Editing a minibinder against a Bacteroidales alpha/beta hydrolase

The target is an alpha/beta hydrolase from Bacteroidales: MVEEESNRGDEIMTLMKSKHILSFLLLAFTSLAHAQMDEKFYFPDKQWIPVADTIDTEDLFLTVDDDTIHALIVKPKQTPKASILFFHGNGDNVSKWLGHFRKLIDNGYQVCLFDYRGYGKSTGTPTHLNIASDAQLLFDTLLKRDDFKNTPFIIYGASIGTQAAVHTARNNNDKIMALVVDGMMASFTDVALVTSPKEYHEQIKSSLFSPYSAQEDVPYIRKIKVLFIHSPEDFMPIAQSKEVYETVACEKRFWEYTGEHVMAPLLYPDTLLKYMDELIIIK

The starting design is a 64-residue minibinder: MSDEELIKIFKEIAKILKEAKNSPDFSEEEREDFKKIKGGIQFIVQDRSSEGFEEVKKALKELN

The two are predicted to dock like this:
């Protein structure tokens, strides 16, 4: 009786402290609500995990102004049946994202993963604009290579990487076979809205720099196949992905899976392979 | 801030959000703000794969 009442008093004091801390954290997270600076969307990770010697890779370095962009080309043992340019999420780097593609690489997919500025072995600071321009330069470079130009070409974006991936696909949809997006947000603005208190929403809508977005770009993609991948368990609301999906004007598929954000390749590798193989069938 | 410091802070926030989840001391408006705090942490960590960040993601998932 006395111990229970004393513990109850301590729990109430803990809750009072927690409410204070939560109010402070709400104020701290308002900096995301003022995301007028691109850097608040990206979390560069320079920690490189050595790639296993059993994986056939090529490092590609592109010089852009004073910066270097690193791409890792991962080659299948088979003659490549398709090529992928991959746009990773806002965390980790190429060396950590590589594992998402193991099933595809083992089944004849050649994958080029590249690091945004400041990630992995790439230098500089990421911005919405330099990610898109670096991606276009890399895409053009890959298409000049004999080992890429004669394969079906797929653009594949995960998480925040879907924005630049869709933008690149829009600008090059006459040169690619397919677009794949996993865990897509509708725009940079829309992700800021789902992560910010309601009192900041009008400022976000009026002020956030969003020089391109999946929702604006997708309707202009017309000559390719499009695969949307999303889990209803994703913190990125599946409704955003479904709304953009409805605006696709070409052949499309929506794959709804159960699991965490952008984990479909690791949770359902056989299903991923099946859907990727369907994207490259010429009819 | 180092990743180790960030992980420690986010684990503590997840613990606080768990304690607040069922507390009668918070209004529905305050609970909606707590969902935004959770979403903000998820945005920072969800694409990160280290053991510490995986522990944060697990703690946040338990809030659902």
């Amino acid at each position: 009786m006395v111990e229970e009442e004393s513990n109850r008093g301590d729990e109430i004091m803990t809750l009072m402290k927690s409410k204070h801390i939560l109010s402070f954290l709400l104020l701290a997270f308002t900096s995301l609500a003022h995301a007028q600076m691109d850097e608040k969307f990206y979390f560069p990770d320079k920690q490189w995990i050595p790639v296993a010697d059993t994986i056939d890779t090529e490092d590609l370095f592109l010089t852009v102004d004073d910066d270097t962009i690193h791409a890792l080309i991962v080659k299948p043992k088979q003659t490549p049946k398709a090529s992928i340019l991959f746009f990773h999420g806002n965390g980790d780097n190429v060396s950590k994202w590589l594992g998402h593609f193991r099933k595809l690489i083992d089944n004849g997919y050649q994958v080029c993963l590249f690091d945004y500025r400041g990630y992995g072995k790439s230098t500089g600071t990421p911005t919405h604009l330099n990610i898109a321009s670096d991606a276009q330069l890399l895409f053009d470079t890959l298409l000049k290579r004999d080992d890429f130009k004669n394969t079906p070409f797929i653009i594949y974006g995960a998480s925040i990487g879907t924005q630049a991936a869709v933008h690149t696909a829009r600008n090059n949809n006459d040169k690619i076979m397919a677009l794949v997006v996993d865990g897509m947000m509708a725009s940079f603005t829309d992700v800021a809205l789902v992560t910010s208190p309601k009192e900041y929403h009008e400022q976000i809508k009026s002020s956030l720099f969003s020089p391109y977005s999946a929702q604006e770009d997708v309707p202009y993609i017309r000559k390719i196949k499009v695969l949307f991948i999303h889990s209803p368990e994703d913190f990125m609301p599946i409704a955003q992905s479904k709304e953009v999906y409805e605006t696709v004007a070409c052949e499309k598929r929506f794959w709804e899976y159960t699991g965490e954000h952008v984990m479909a390749p690791l949770l359902y590798p056989d299903t991923l392979l099946k859907y990727m193989d369907e994207l490259i069938i010429i009819k | 801030m180092s990743d180790e410091e960030l992980i420690k802070i986010f684990k503590e926030i997840a613990k606080i959000l768990k304690e607040a989840k069922n507390s009668p001391d918070f209004s529905e408006e305050e609970r909606e703000d707590f969902k935004k705090i959770k979403g903000g942490i998820q945005f920072i960590v969800q694409d990160r794969s280290s053991e510490g960040f995986e522990e944060v993601k697990k703690a946040l998932k338990e809030l659902n």

Every structure and binding outcome here comes from a computed prediction, not a measurement.

Trial 1 makes the edit S49G in a binder loop, where the serine hydrogen-bonds to target D92 through both backbone and side chain. The takeaway for S49G is that predicted binding deteriorates. The glycine makes no consistent contact and the binder sits differently, suggesting that the bonds to D92 help position it. The starting design remains the baseline.

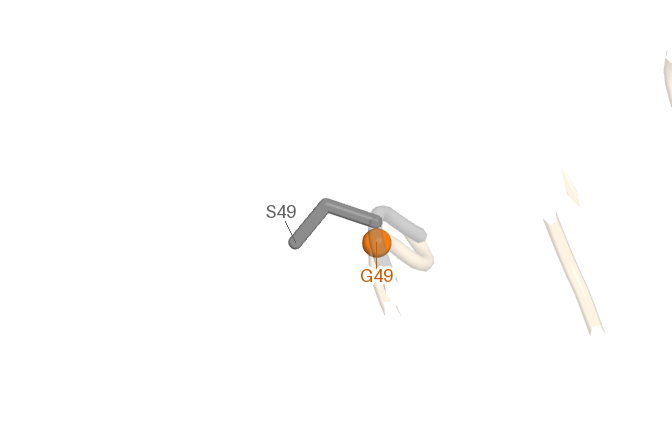
Binder edit S49G, with the old binder overlaid on the new pose, the old side chain gray and the new residue orange; target residues, blue in close-ups, are too distant to appear here. Here and below, any dashes link polar atoms that lie close in one sampled model; the description keeps to bonds found in a majority of the models.

Trial 2 tries D47H in the same loop. The aspartate lies against target G89, G91 and W97 and hydrogen-bonds to S159, H261 and the N90 backbone. This variant's affinity is estimated to be lower than the baseline's, so it is dropped. The histidine touches target G91, D92 and W97 but makes none of those hydrogen bonds, and binder S49 lets go of D92. The ring probably cannot reproduce the bonding geometry of a small carboxylate.

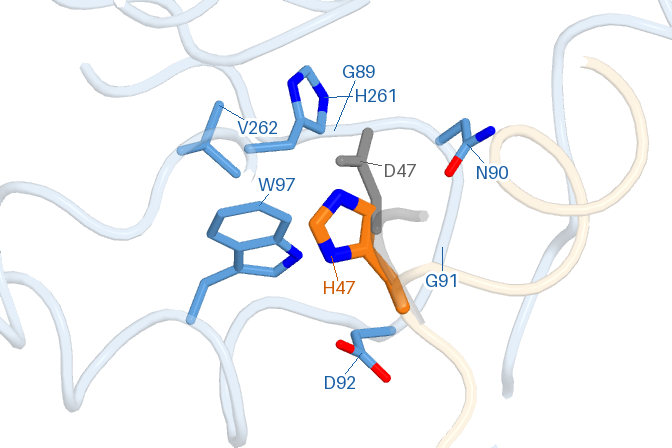
Binder edit D47H among target G89, N90, G91, D92, W97 and H261.

Trial 3 introduces G39R in helix 2, where the glycine only grazes target T195 and F235. The predicted outcome for binding is an improvement. The arginine rests against target V194, T195, F235 and P237 and hydrogen-bonds to the backbones of V194 and F235. Its length and hydrogen-bond donors seem to outweigh contacts lost elsewhere, including the bond from binder K36 to target L193. G39R joins the baseline.

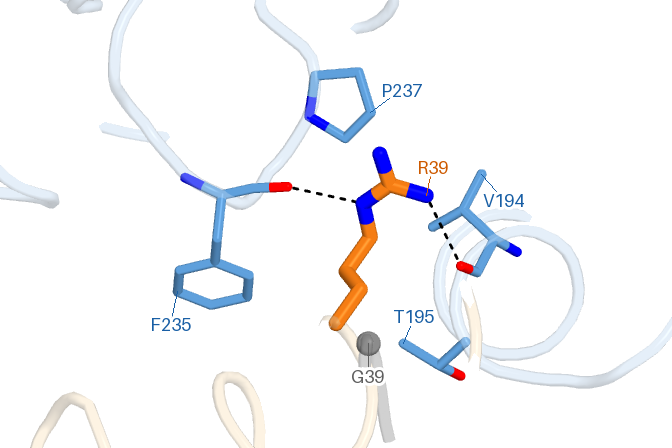
Binder edit G39R with target V194, T195, F235 and P237.

Trial 4 makes G40A at the next helix position, which just brushes target T195. Modelled against the target, the variant shows essentially no change in affinity. The new methyl group meets target F29 and T195, so there appears to be room for it but little to gain. The glycine stays.

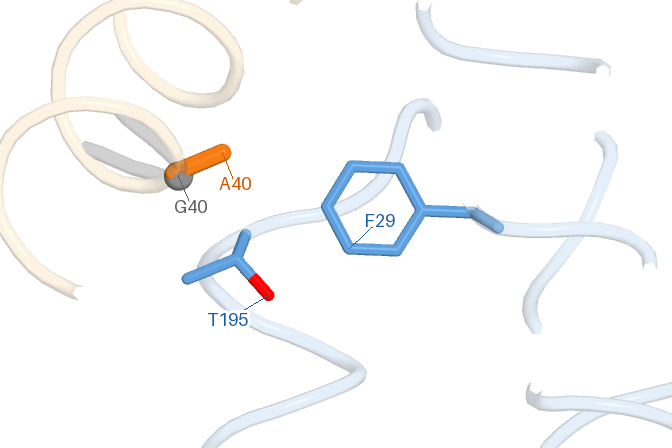
Binder edit G40A with target F29 and T195.

Trial 5 tests K36M in helix 2, where the lysine lies along target V194, T195 and S196. The takeaway is that predicted binding holds steady. Methionine still reaches V194 and S196, which suggests that a positive charge is dispensable here. The edit is not kept.

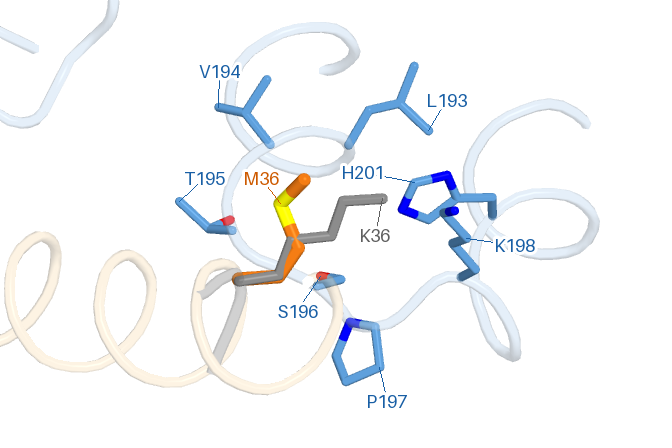
Binder edit K36M beside target L193 through K198 and H201.

Trial 6 combines F43R in helix 2 with D47Y in the following loop. Binder F43 nestles among target F41, I160, V191 and F235, and its backbone bonds to N90. Binder D47 touches target G91 and W97 and bonds to N90 and S159. Affinity is estimated to be far lower than the baseline's, and both edits are discarded. The binder can no longer be placed reliably, so there are no new contacts to interpret. A charge in a hydrophobic pocket and a bulky ring at a polar site could each be costly, but this trial cannot separate them.

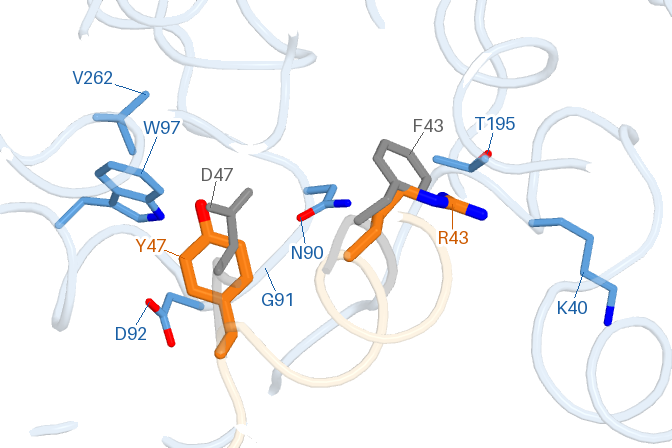
Binder edits F43R and D47Y with target K40, N90, G91, D92, W97, T195 and V262.

Trial 7 makes F10L in helix 1, where the phenylalanine has no consistent contact with the target. The computed result is an improvement in binding. The leucine itself only grazes target L32, but the binder shifts: its E12 and I16 now meet target F24, and its I13 meets target A28, while contacts with target L15, S18 and K19 disappear. The benefit is probably indirect, with the smaller side chain letting helix 1 settle differently. F10L joins G39R in the baseline.

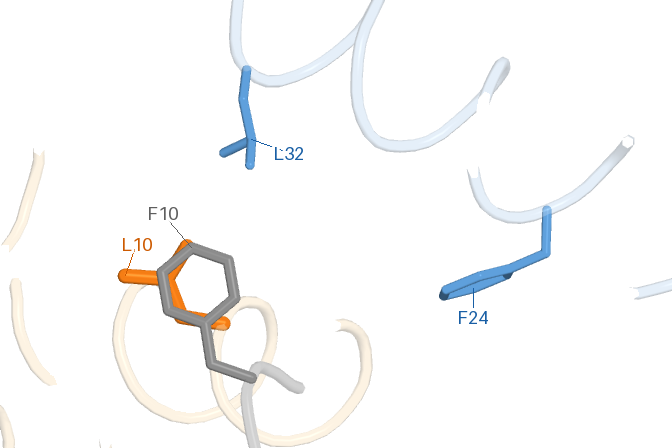
Binder edit F10L with target F24 and L32.

Trial 8 pairs E30A with F34L in helix 2. The glutamate lightly touches target L22, and the phenylalanine presses on target L22 and L25. Modelled against the target, the variant shows a large loss in affinity and is set aside. The alanine still brushes L22, while the leucine keeps L22 but loses L25. Helix 1 also gives up contacts with target I21 and F24. The aromatic ring may support this whole hydrophobic patch, although neither edit is tested alone.

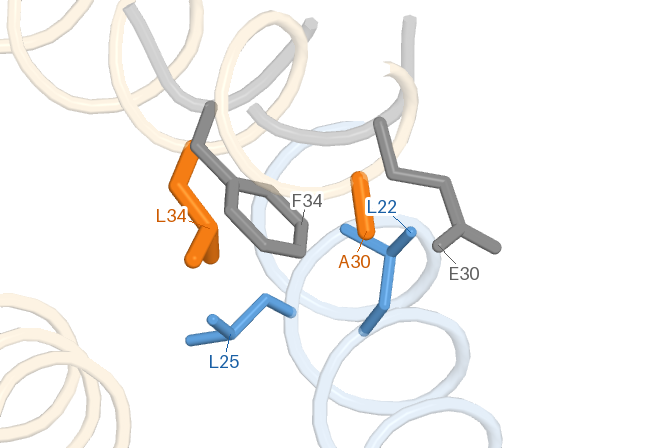
Binder edits E30A and F34L with target L22 and L25.

Trial 9 combines G40Q and S49H. The glycine skims target T195, and the serine bonds to target D92. The takeaway for this pair is that predicted binding worsens, so the baseline stands. The glutamine touches target F29 and hydrogen-bonds to T195. The histidine keeps a side-chain bond to D92 but loses the backbone one, and binder D47 loses its bond to target N90. A disturbed loop would fit the result for S49G, though the glutamine may also contribute.

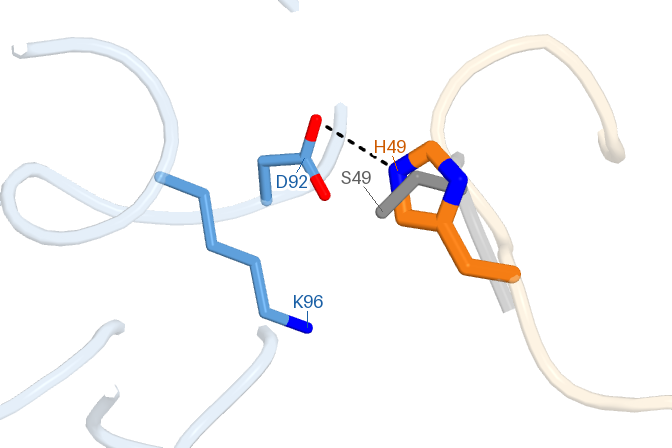
Binder edit S49H with target D92 and K96.

Trial 10 tries D47K, replacing the aspartate that touches target G89, G91 and W97 and bonds to N90 and S159. The variant's estimated affinity falls below the baseline's. The lysine forms a salt bridge with target D92, but the bonds to N90 and S159 are gone, as is the backbone bond from binder S49 to D92. As with histidine, a larger residue seems to disrupt a well-fitted polar network, and a new salt bridge does not make up for it. The aspartate stays.

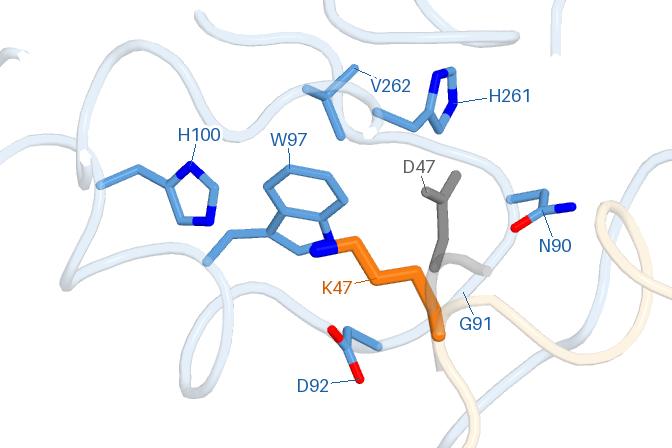
Binder edit D47K among target N90, G91, D92, W97 and H261.

Trial 11 places L6E in helix 1, where the leucine has only a glancing contact with target L32. The predicted outcome is no appreciable change in binding. The glutamate grazes target L32 and F43, and the position is probably too peripheral for its charge to matter much. The edit is not carried forward.

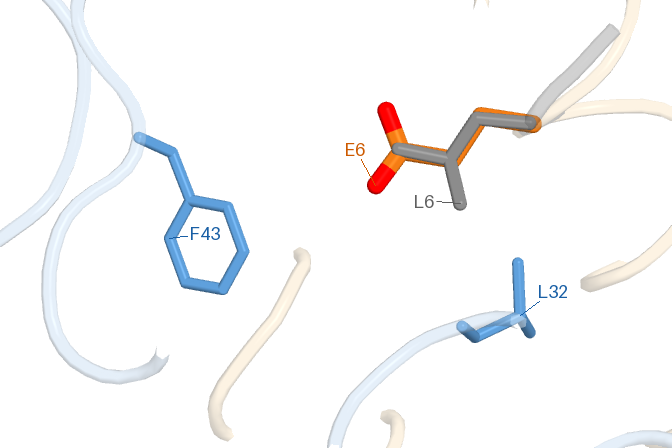
Binder edit L6E with target L32 and F43.

Trial 12 makes R39G, restoring the starting residue where arginine contacts target V194, T195, F235 and P237. Modelled against the target, the variant loses affinity. The glycine merely brushes T195 and F235, and the hydrogen bonds to the target backbone vanish. This supports the reading of trial 3, now with F10L present, and the arginine is retained.

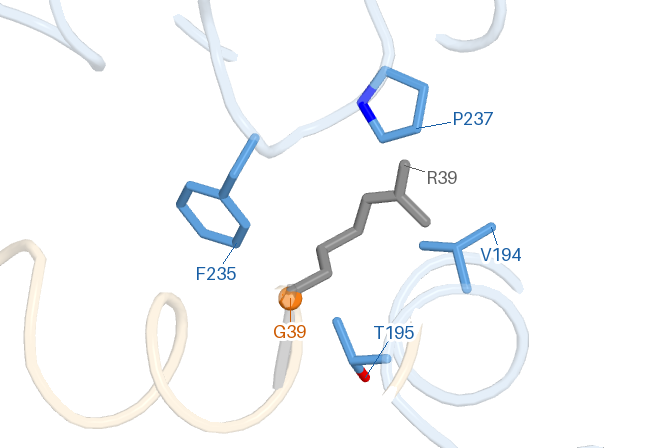
Binder edit R39G with target V194, T195, F235 and P237.

Trial 13 tests S2K near the binder's N terminus, where the serine makes no lasting target contact. The takeaway is that predicted binding stays about level. The lysine finds no partner either, presumably because it lies away from the interface. The baseline is unchanged.

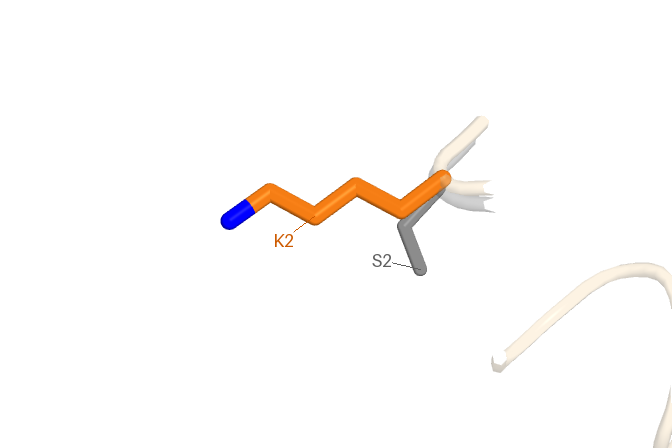
Binder edit S2K, with no target residue near enough to draw.

Trial 14 pairs K36R in helix 2 with K61R in helix 3. Binder K36 touches target V194, T195, S196 and H201, while binder K61 forms a salt bridge with target E260. The predicted outcome is improved binding, and both edits are kept. R36 adds target P197 to the lysine's contacts, R61 preserves the salt bridge, and binder Q46 gains a hydrogen bond to E260. Arginine's longer reach and broad tip may help at either site, so neither edit can take the credit alone.

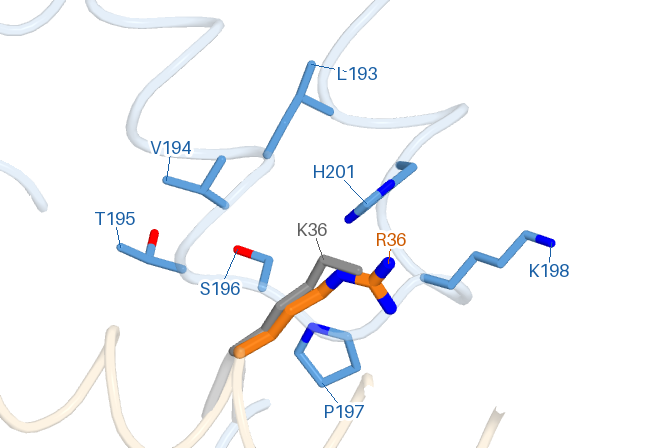
Binder edit K36R beside target L193 through K198 and H201.

The best design overall carries F10L, K36R, G39R and K61R. It is predicted to bind far better than the start, and its interface is modelled with confidence. Its sequence is: MSDEELIKILKEIAKILKEAKNSPDFSEEEREDFKRIKRGIQFIVQDRSSEGFEEVKKALRELN

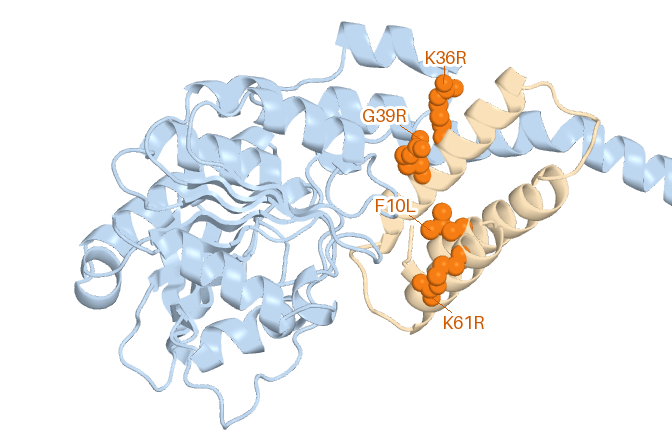
The whole final complex, with the target pale blue, the binder pale orange and the side chains that differ from the start as orange spheres.

For this target, the predictions favor small polar residues in the binder loop after helix 2. Aspartate at 47 bonds to target N90, S159 and H261, and serine at 49 holds target D92. In helix 2 they favor arginine at 39, which reaches the backbones of target V194 and F235. This is the best-supported gain, since both adding and removing it are tested alone. Arginines at binder 36 and 61 are favored as a pair, one lying along target V194 through P197 and the other meeting target E260.

The predictions also favor keeping the hydrophobic contacts, with binder F43 in the pocket of target F41, I160, V191 and F235, and binder F34 against target L22 and L25, although the evidence for both rings comes from paired edits. Leucine is preferred to phenylalanine at binder 10, probably for how it seats helix 1. The single edits tried at binder 2, 6, 36 and 40 make little predicted difference. The changes to avoid are bulky or positive residues at 47, glycine at 39 or 49 and, more tentatively, a charge at 43 or a smaller side chain at 34.